Interviewer: A loop methionine stands out at this site on the target, the accessory protein NosL from Leptospira, and a 90-residue minibinder is modelled against it.

The target sequence is MKNRIYYSSLIILILSVGCAKNEPILPEAGREQCQYCSMSIVDFRFHAQFLTQKGRRYYFDSIECLQSYIRENQPAIRSIWVSDFENPGKMLLEPNAVFVQSESIHSPMGRGLGAFRSLERAKSYLTLHTGILIQ

The starting binder is GRKIRVRGIAYITPNPYKRKWRMIAHLKDENGRPRDLVFIVKPEEDRLYSARVFDPRKFRFVGTAIFRAPEDFEDIREPIDIEVDLEVEQ

The two are predicted to dock like this:
Amino acid sequence: MKNRIYYSSLIILILSVGCAKNEPILPEAGREQCQYCSMSIVDFRFHAQFLTQKGRRYYFDSIECLQSYIRENQPAIRSIWVSDFENPGKMLLEPNAVFVQSESIHSPMGRGLGAFRSLERAKSYLTLHTGILIQ
Amino acid sequence: GRKIRVRGIAYITPNPYKRKWRMIAHLKDENGRPRDLVFIVKPEEDRLYSARVFDPRKFRFVGTAIFRAPEDFEDIREPIDIEVDLEVEQ
């Protein structure tokens, strides 16, 4: 009887642990729907997003929707980014943003929330528009 | 849920990619109390529409509405007068 030599091909299954980049990724207008209200994301003065600890990215059409989603679902968040109201689509890391609530900010869900890149920019806006800083 | 009748003016923003609409509405109930609300509207059938109703002051959806609209509703871009019954969660 001939001995058959079996070569065990070790197929190394490389589990690709996807390393989600800890940076904002802007969707094309209308490609993503707001995770909270289901409207298409098209007004980039108000866009917000977060990345979970597990690398999932969630997109919102407004700061209100992002905050409402977080309140209701309590996700394990790694980072939050919000668009600079004065520079649509220029994303700010949420802890570095200064928030204004104003009736002159016509946000998609009606709370009047806008994010600014600095206290100086927020105060400059408030010299021209009635509103308040939000902590 | 509880039903309340509200009326006022709504500002309509169509979703450019799907048959959905956002209505920012400045309403009053039957007692004249202000009810500033946001409706996320979708079609159901022949001129029948449903909405989820968001309260910006509470940061949550607070109810629903079902209403019948005229044939040209989906083409409206001007502010409109609305009167609807809200089904409000307790």

How do they meet?

Designer: Every structure and binding change here is computed, not measured. That methionine, target Met39, lies against binder Asn15, Arg22 and Ile40. A second one, target Met109, meets binder Val38, Ile40 and Phe54, while binder Phe59 reaches a polar target helix. Each candidate is compared with the baseline, the best design so far.

Interviewer: Does T13I with V38F bind more tightly or more loosely than the start?

Designer: Much more loosely, the model predicts. Binder Thr13 only grazes target Met39, whereas Val38 rests on target Met109. Phenylalanine may crowd that spot, but the candidate has no reliable pose to show it.

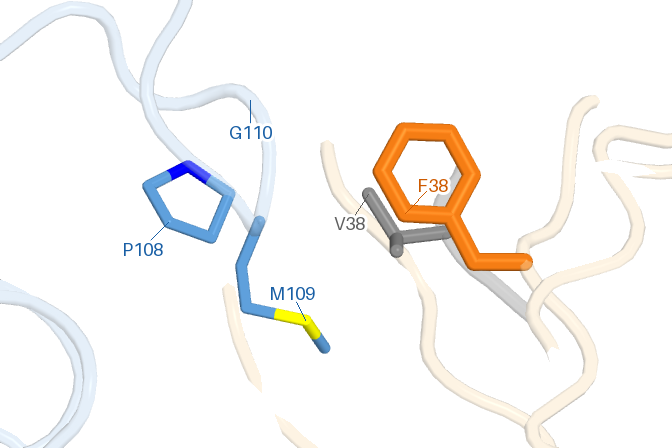
V38F, with the old side chain gray, the new one orange, and target Pro108, Met109 and Gly110 blue. Here and below, any dashes link polar atoms that lie close in one sampled model; the description keeps to bonds found in a majority of the models.

Interviewer: Do N15M and P56H tighten or loosen the modelled complex?

Designer: They loosen it greatly. Binder Asn15 hydrogen-bonds to target Ser40, and Pro56 nestles against target Gly110 and Arg111. Losing a polar group and a rigid loop residue could both hurt, though the new placement is uncertain.

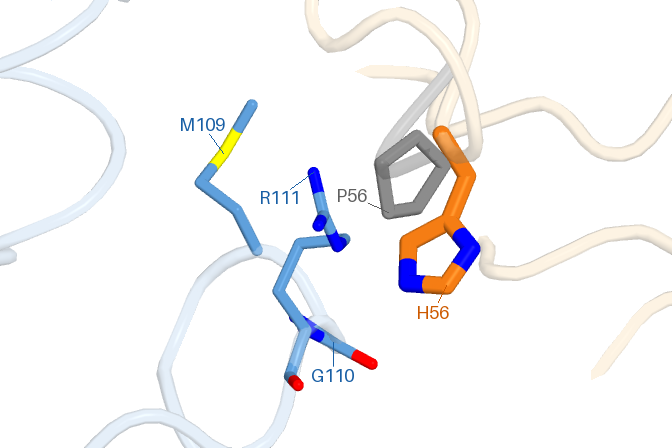
P56H beside target Met109, Gly110 and Arg111.

Interviewer: Do R22M and P56Y strengthen the binder's hold?

Designer: No, predicted binding gets far weaker, with no dependable pose. Binder Arg22 makes a salt bridge to target Asp61 and a hydrogen bond to the backbone of target Pro108. Methionine's side chain offers neither, and tyrosine may be too bulky for the proline's place.

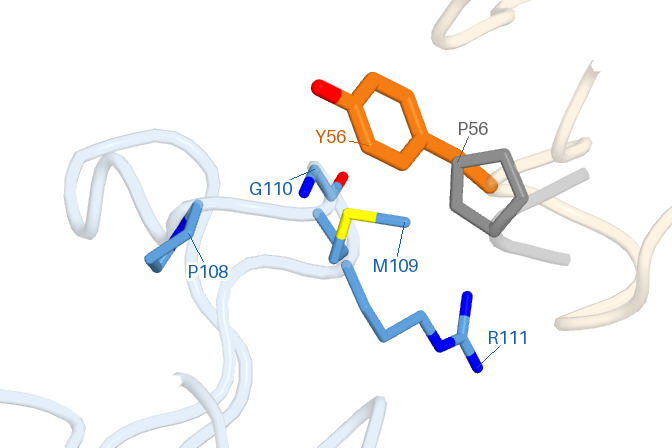
P56Y laid onto the baseline's pose, near target Met109, Gly110 and Arg111.

Interviewer: Is binding tighter or looser with W21Y and R60Q?

Designer: Neither; it is predicted to be about the same, so the baseline stays. Either ring at binder position 21 just brushes target Met39. Binder Gln60 replaces a peripheral arginine and hydrogen-bonds to target Arg71, without evident net benefit.

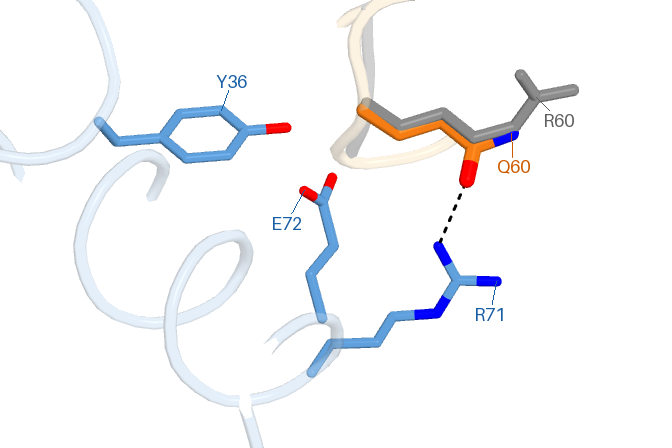
R60Q near target Tyr36, Arg71 and Glu72.

Interviewer: What do I40T and F59R do to the modelled complex?

Designer: They loosen it. Binder Ile40 spans target Cys37, Met39 and Met109, but the smaller, polar threonine keeps only Met39. Binder Arg59 sits close to target Arg71 and Arg111, so charge repulsion may add to the lost packing.

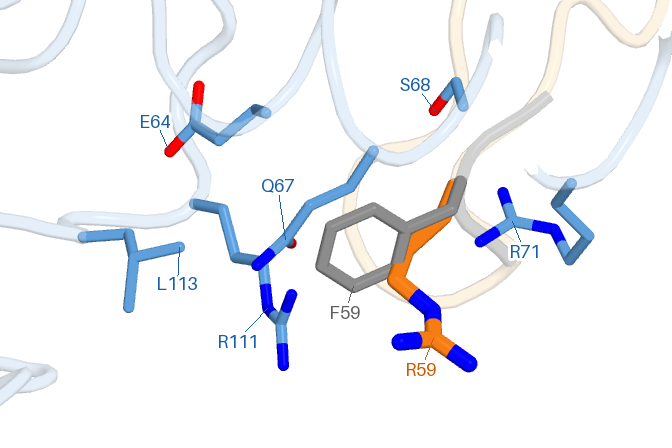
F59R among target Glu64, Ser68, Arg71 and Arg111.

Interviewer: Is the hold stronger with P16Y and F54Q?

Designer: No, it is predicted to be far weaker. Binder Pro16 touches target Val42, and Phe54 covers target Tyr36 and Met109. Glutamine probably covers that hydrophobic surface poorly, but no trustworthy structure emerges.

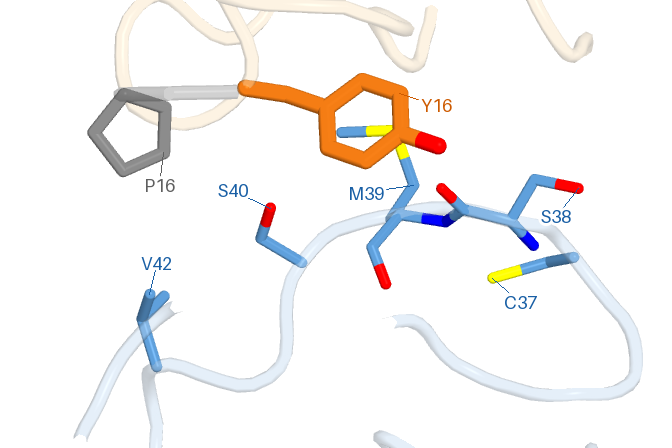
P16Y laid onto the baseline's pose, near target Met39, Ser40 and Val42.

Interviewer: Does I40V with R57P bind more tightly or more loosely?

Designer: Much more loosely in the prediction, which cannot place it confidently. Valine shortens the binder side chain touching both target methionines. Binder Arg57 hardly reaches target Arg111, yet proline there could distort the loop.

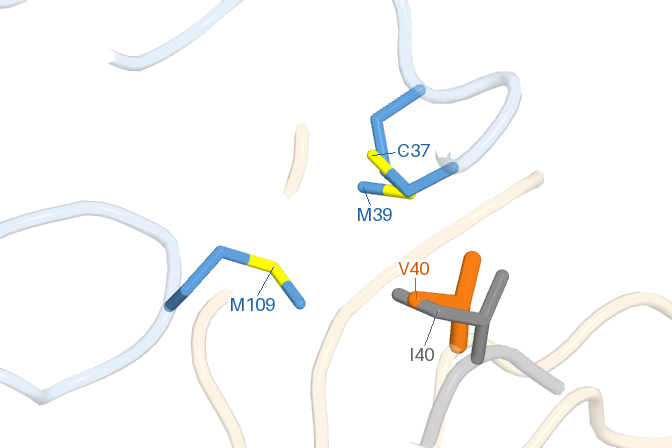
I40V against target Cys37, Met39 and Met109.

Interviewer: Do V38F and F54D tighten or loosen the complex?

Designer: They loosen it sharply in the model, leaving no credible pose. Both original binder residues lean on target Met109, which plausibly tolerates neither extra bulk nor a charge beside it.

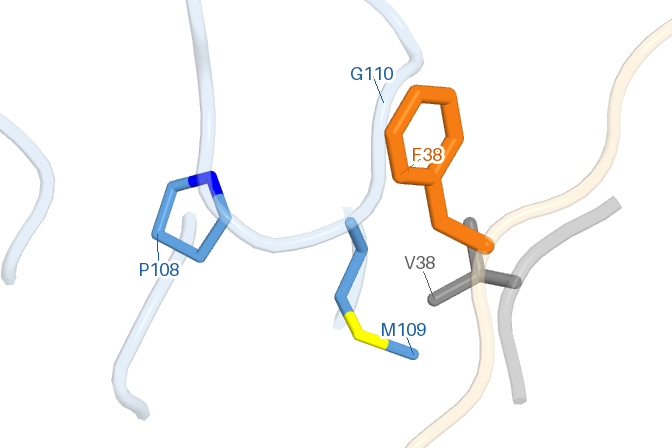
V38F laid onto the baseline's pose, beside target Pro108, Met109 and Gly110.

Interviewer: Do W21Y and F59M strengthen the hold?

Designer: Yes, predicted binding is far stronger, and both enter the baseline. Binder Met59 keeps the packing against target Glu64 and Arg111, and its backbone hydrogen-bonds to target Arg71 as well as Ser68. A flexible chain may settle against this helix better than a ring. Binder Tyr21 remains marginal, which points toward Met59, although no candidate isolates it.

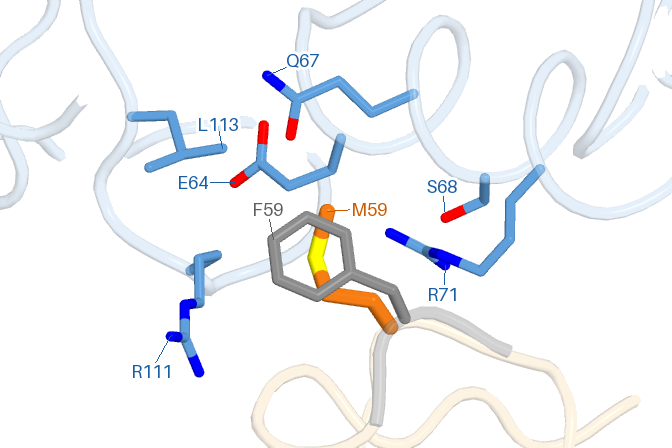
F59M among target Glu64, Ser68, Arg71 and Arg111.

Interviewer: Against that baseline, is N15E with R57K tighter or looser?

Designer: Neither; it is expected to bind about as well, and is not kept. Binder Glu15 adds a hydrogen bond to the backbone of target Ser40, while binder Tyr17 leaves target Gly30. Position 57 bonds to target Arg111 through its backbone, which lysine preserves.

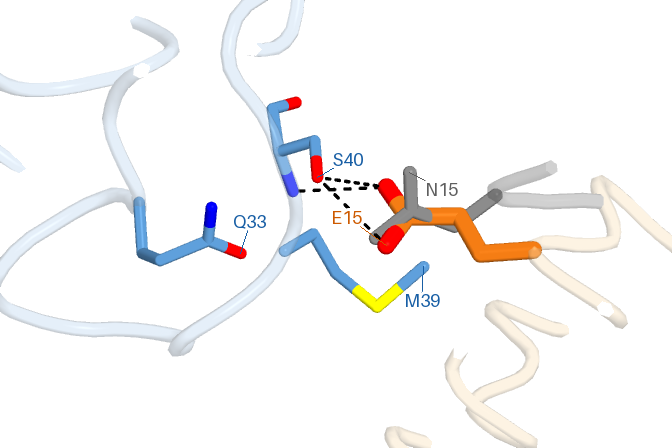
N15E near target Gln33, Met39 and Ser40.

Interviewer: How does the modelled complex respond to R22K and P56V?

Designer: It loosens greatly. Binder Lys22 still bonds to the backbone of target Pro108, but loses the Asp61 salt bridge and the packing against Met39 and Pro108. Positive charge alone seems insufficient. Binder Val56 also loses a backbone hydrogen bond to target Arg111, so either mutation could be responsible.

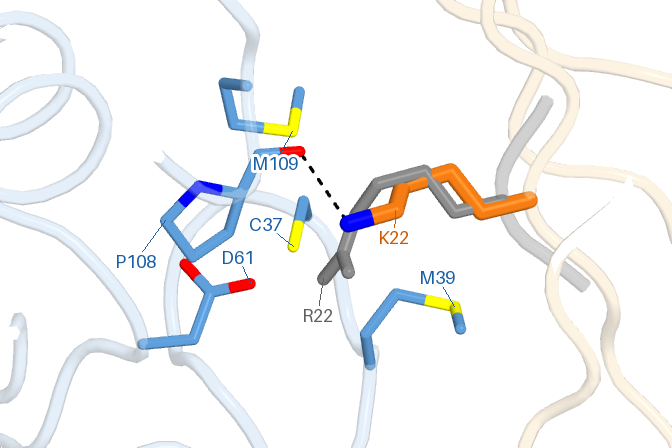
R22K among target Met39, Asp61 and Pro108.

Interviewer: Do K20R and I40K strengthen binding?

Designer: No, computed binding is far weaker, and the pose is unresolved. Binder Lys20 hydrogen-bonds to target Ser38, which arginine might disturb. Binder Lys40 would probably bury a charge between the target methionines.

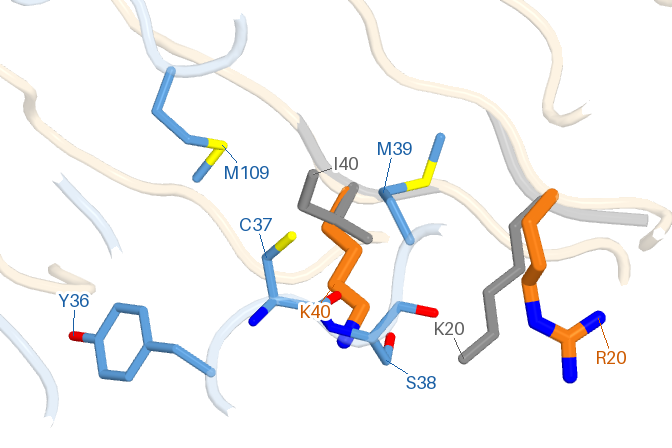
I40K and K20R laid onto the baseline's pose, near target Ser38, Met39 and Met109.

Interviewer: Does Y21H with I40L bind more tightly or more loosely?

Designer: Much more loosely, by prediction. Binder His21 stays peripheral, while Leu40 keeps target Cys37 and Met109 but loses Met39. Binder Lys20 also loses its bond to target Ser38. Leucine matches isoleucine in size, so branching may matter here.

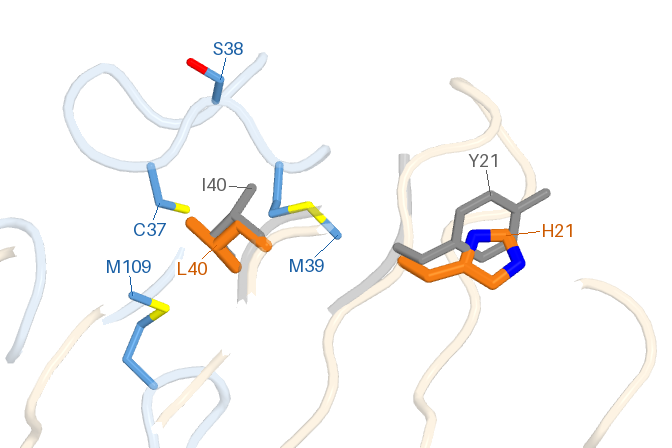
I40L and Y21H beside target Cys37, Met39 and Met109.

Interviewer: Do K20V and P56A tighten or loosen the modelled complex?

Designer: They loosen it greatly, leaving no convincing placement. Unlike binder Lys20, valine has no side-chain group that can hydrogen-bond to target Ser38, and alanine may slacken the binder loop facing target Gly110 and Arg111.

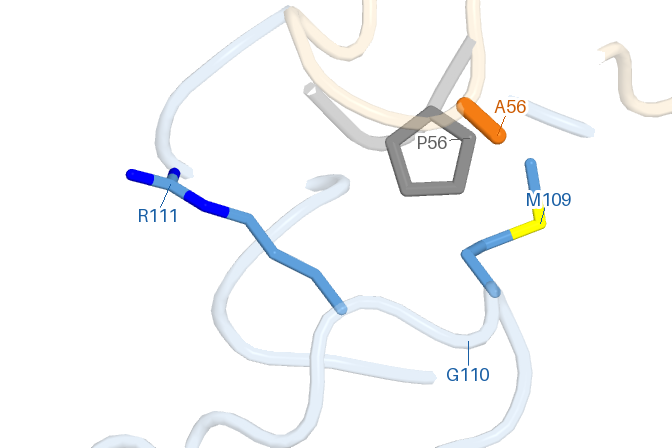
P56A beside target Met109, Gly110 and Arg111.

Interviewer: Do M59L and F61K strengthen the hold?

Designer: No, predicted binding is far weaker. Binder Leu59 gives up packing with target Arg111 and the backbone bond to Arg71. Binder Lys61 bonds to target Tyr36 through its backbone, but that probably cannot replace a ring lying against Tyr36 and Cys37.

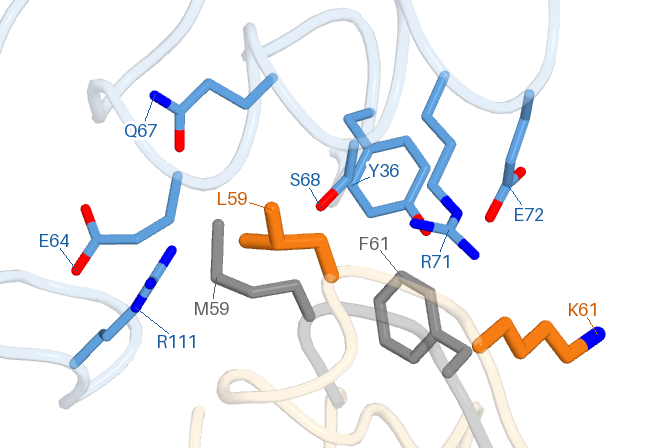
M59L and F61K near target Tyr36, Glu64, Arg71 and Arg111.

Interviewer: Is I40V with F61Y tighter or looser?

Designer: Looser, the model predicts. Binder Val40 reaches only target Met109, and Tyr61 keeps only target Tyr36. Both lose target Cys37, suggesting that even conservative changes can spoil this fit.

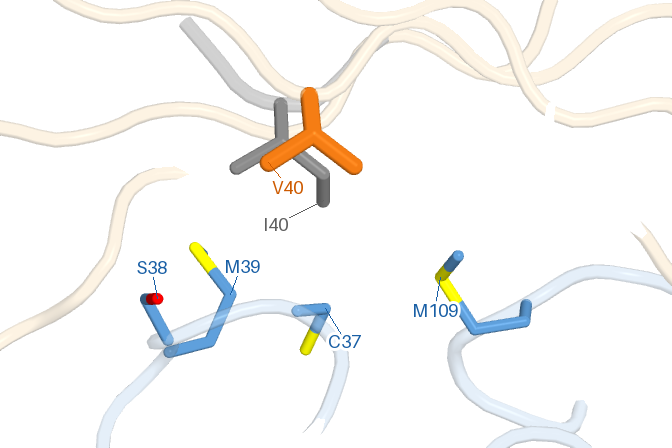
I40V near target Cys37, Met39 and Met109.

Interviewer: Do N15D and K18E tighten or loosen the modelled complex?

Designer: They tighten it, and both enter the baseline. Binder Asp15 hydrogen-bonds to both the backbone and side chain of target Ser40. Binder Glu18 eases away from target Gln33, while binder Tyr17 gains packing with target Ala29 and Ser40 and a bond to the Ala29 backbone. Binder Glu15 makes the same Ser40 bonds in a candidate with no gain, so the benefit may lie in how the whole loop settles.

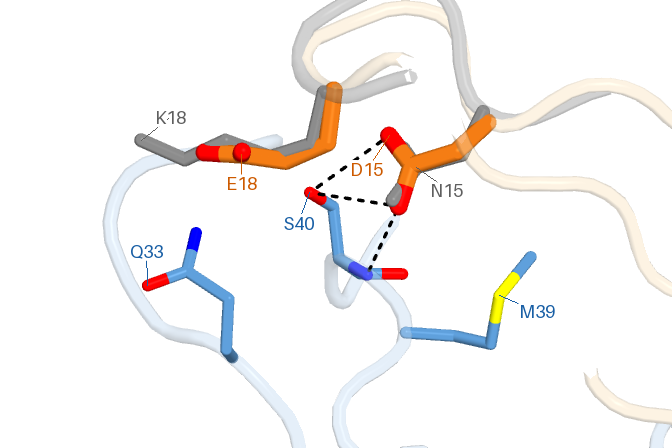
N15D and K18E beside target Gln33, Met39 and Ser40.

Interviewer: Do R22W and F54V strengthen the hold?

Designer: No, it is expected to be far weaker, and no pose is reliable. Tryptophan may not fit where binder Arg22 meets target Met39 and Pro108, and valine would cover less of target Tyr36 and Met109.

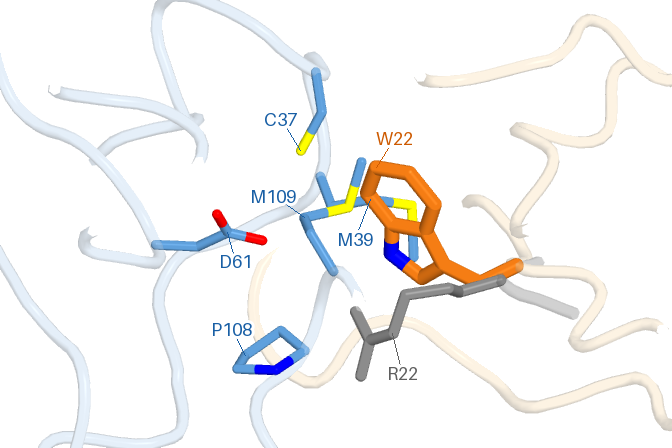
R22W laid onto the baseline's pose, among target Met39, Asp61 and Pro108.

Interviewer: Does D15K with R60F bind more tightly or more loosely?

Designer: Much more loosely in the prediction. Binder Lys15 loses the bonds to target Ser40, and its neighbours Pro16 and Tyr17 lose target Val42 and Ala29 respectively. Binder Phe60 remains at the fringe, so the disturbed loop is the likelier cause.

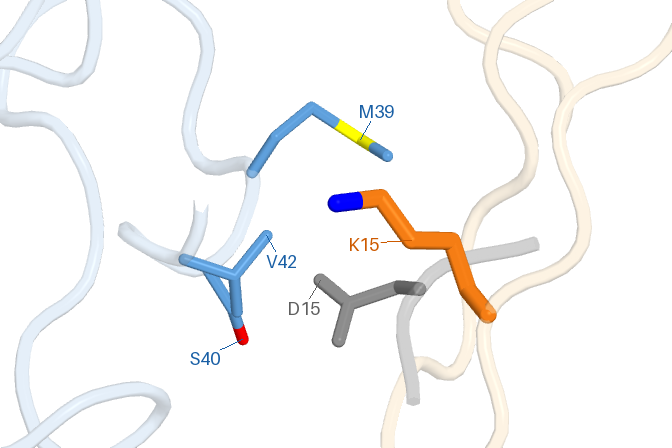
D15K near target Met39, Ser40 and Val42.

Interviewer: Which design is best overall?

Designer: The one carrying N15D, K18E, W21Y and F59M, predicted to bind far better than the start, with a confidently modelled interface.

Its sequence is GRKIRVRGIAYITPDPYERKYRMIAHLKDENGRPRDLVFIVKPEEDRLYSARVFDPRKMRFVGTAIFRAPEDFEDIREPIDIEVDLEVEQ

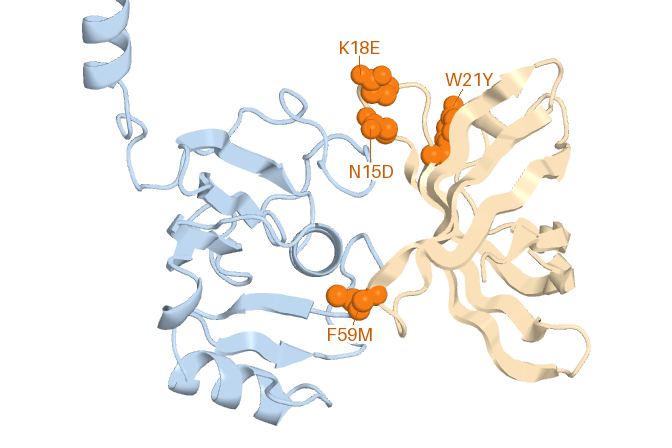
The final complex, with the target pale blue, the binder pale orange and the side chains that differ from the start as orange spheres.

Interviewer: What does this target want from a binder?

Designer: The predictions favor a closely fitted hydrophobic centre: binder Val38, Ile40, Phe54 and Phe61 over target Tyr36, Cys37, Met39 and Met109. Around it, they favor Arg22 reaching target Pro108, Pro56 against target Gly110 and Arg111, and flexible Met59 beside the target helix. In the binder loop, they favor a short hydrogen-bond acceptor such as Asp15 at target Ser40, with Tyr17 and Lys20 bonding to the target backbone.

They disfavor charge or altered shape in the centre, replacing binder Arg22 or Pro56, and positive side chains at binder positions 15 and 59. Since the mutations come in pairs, each single-position preference remains an inference.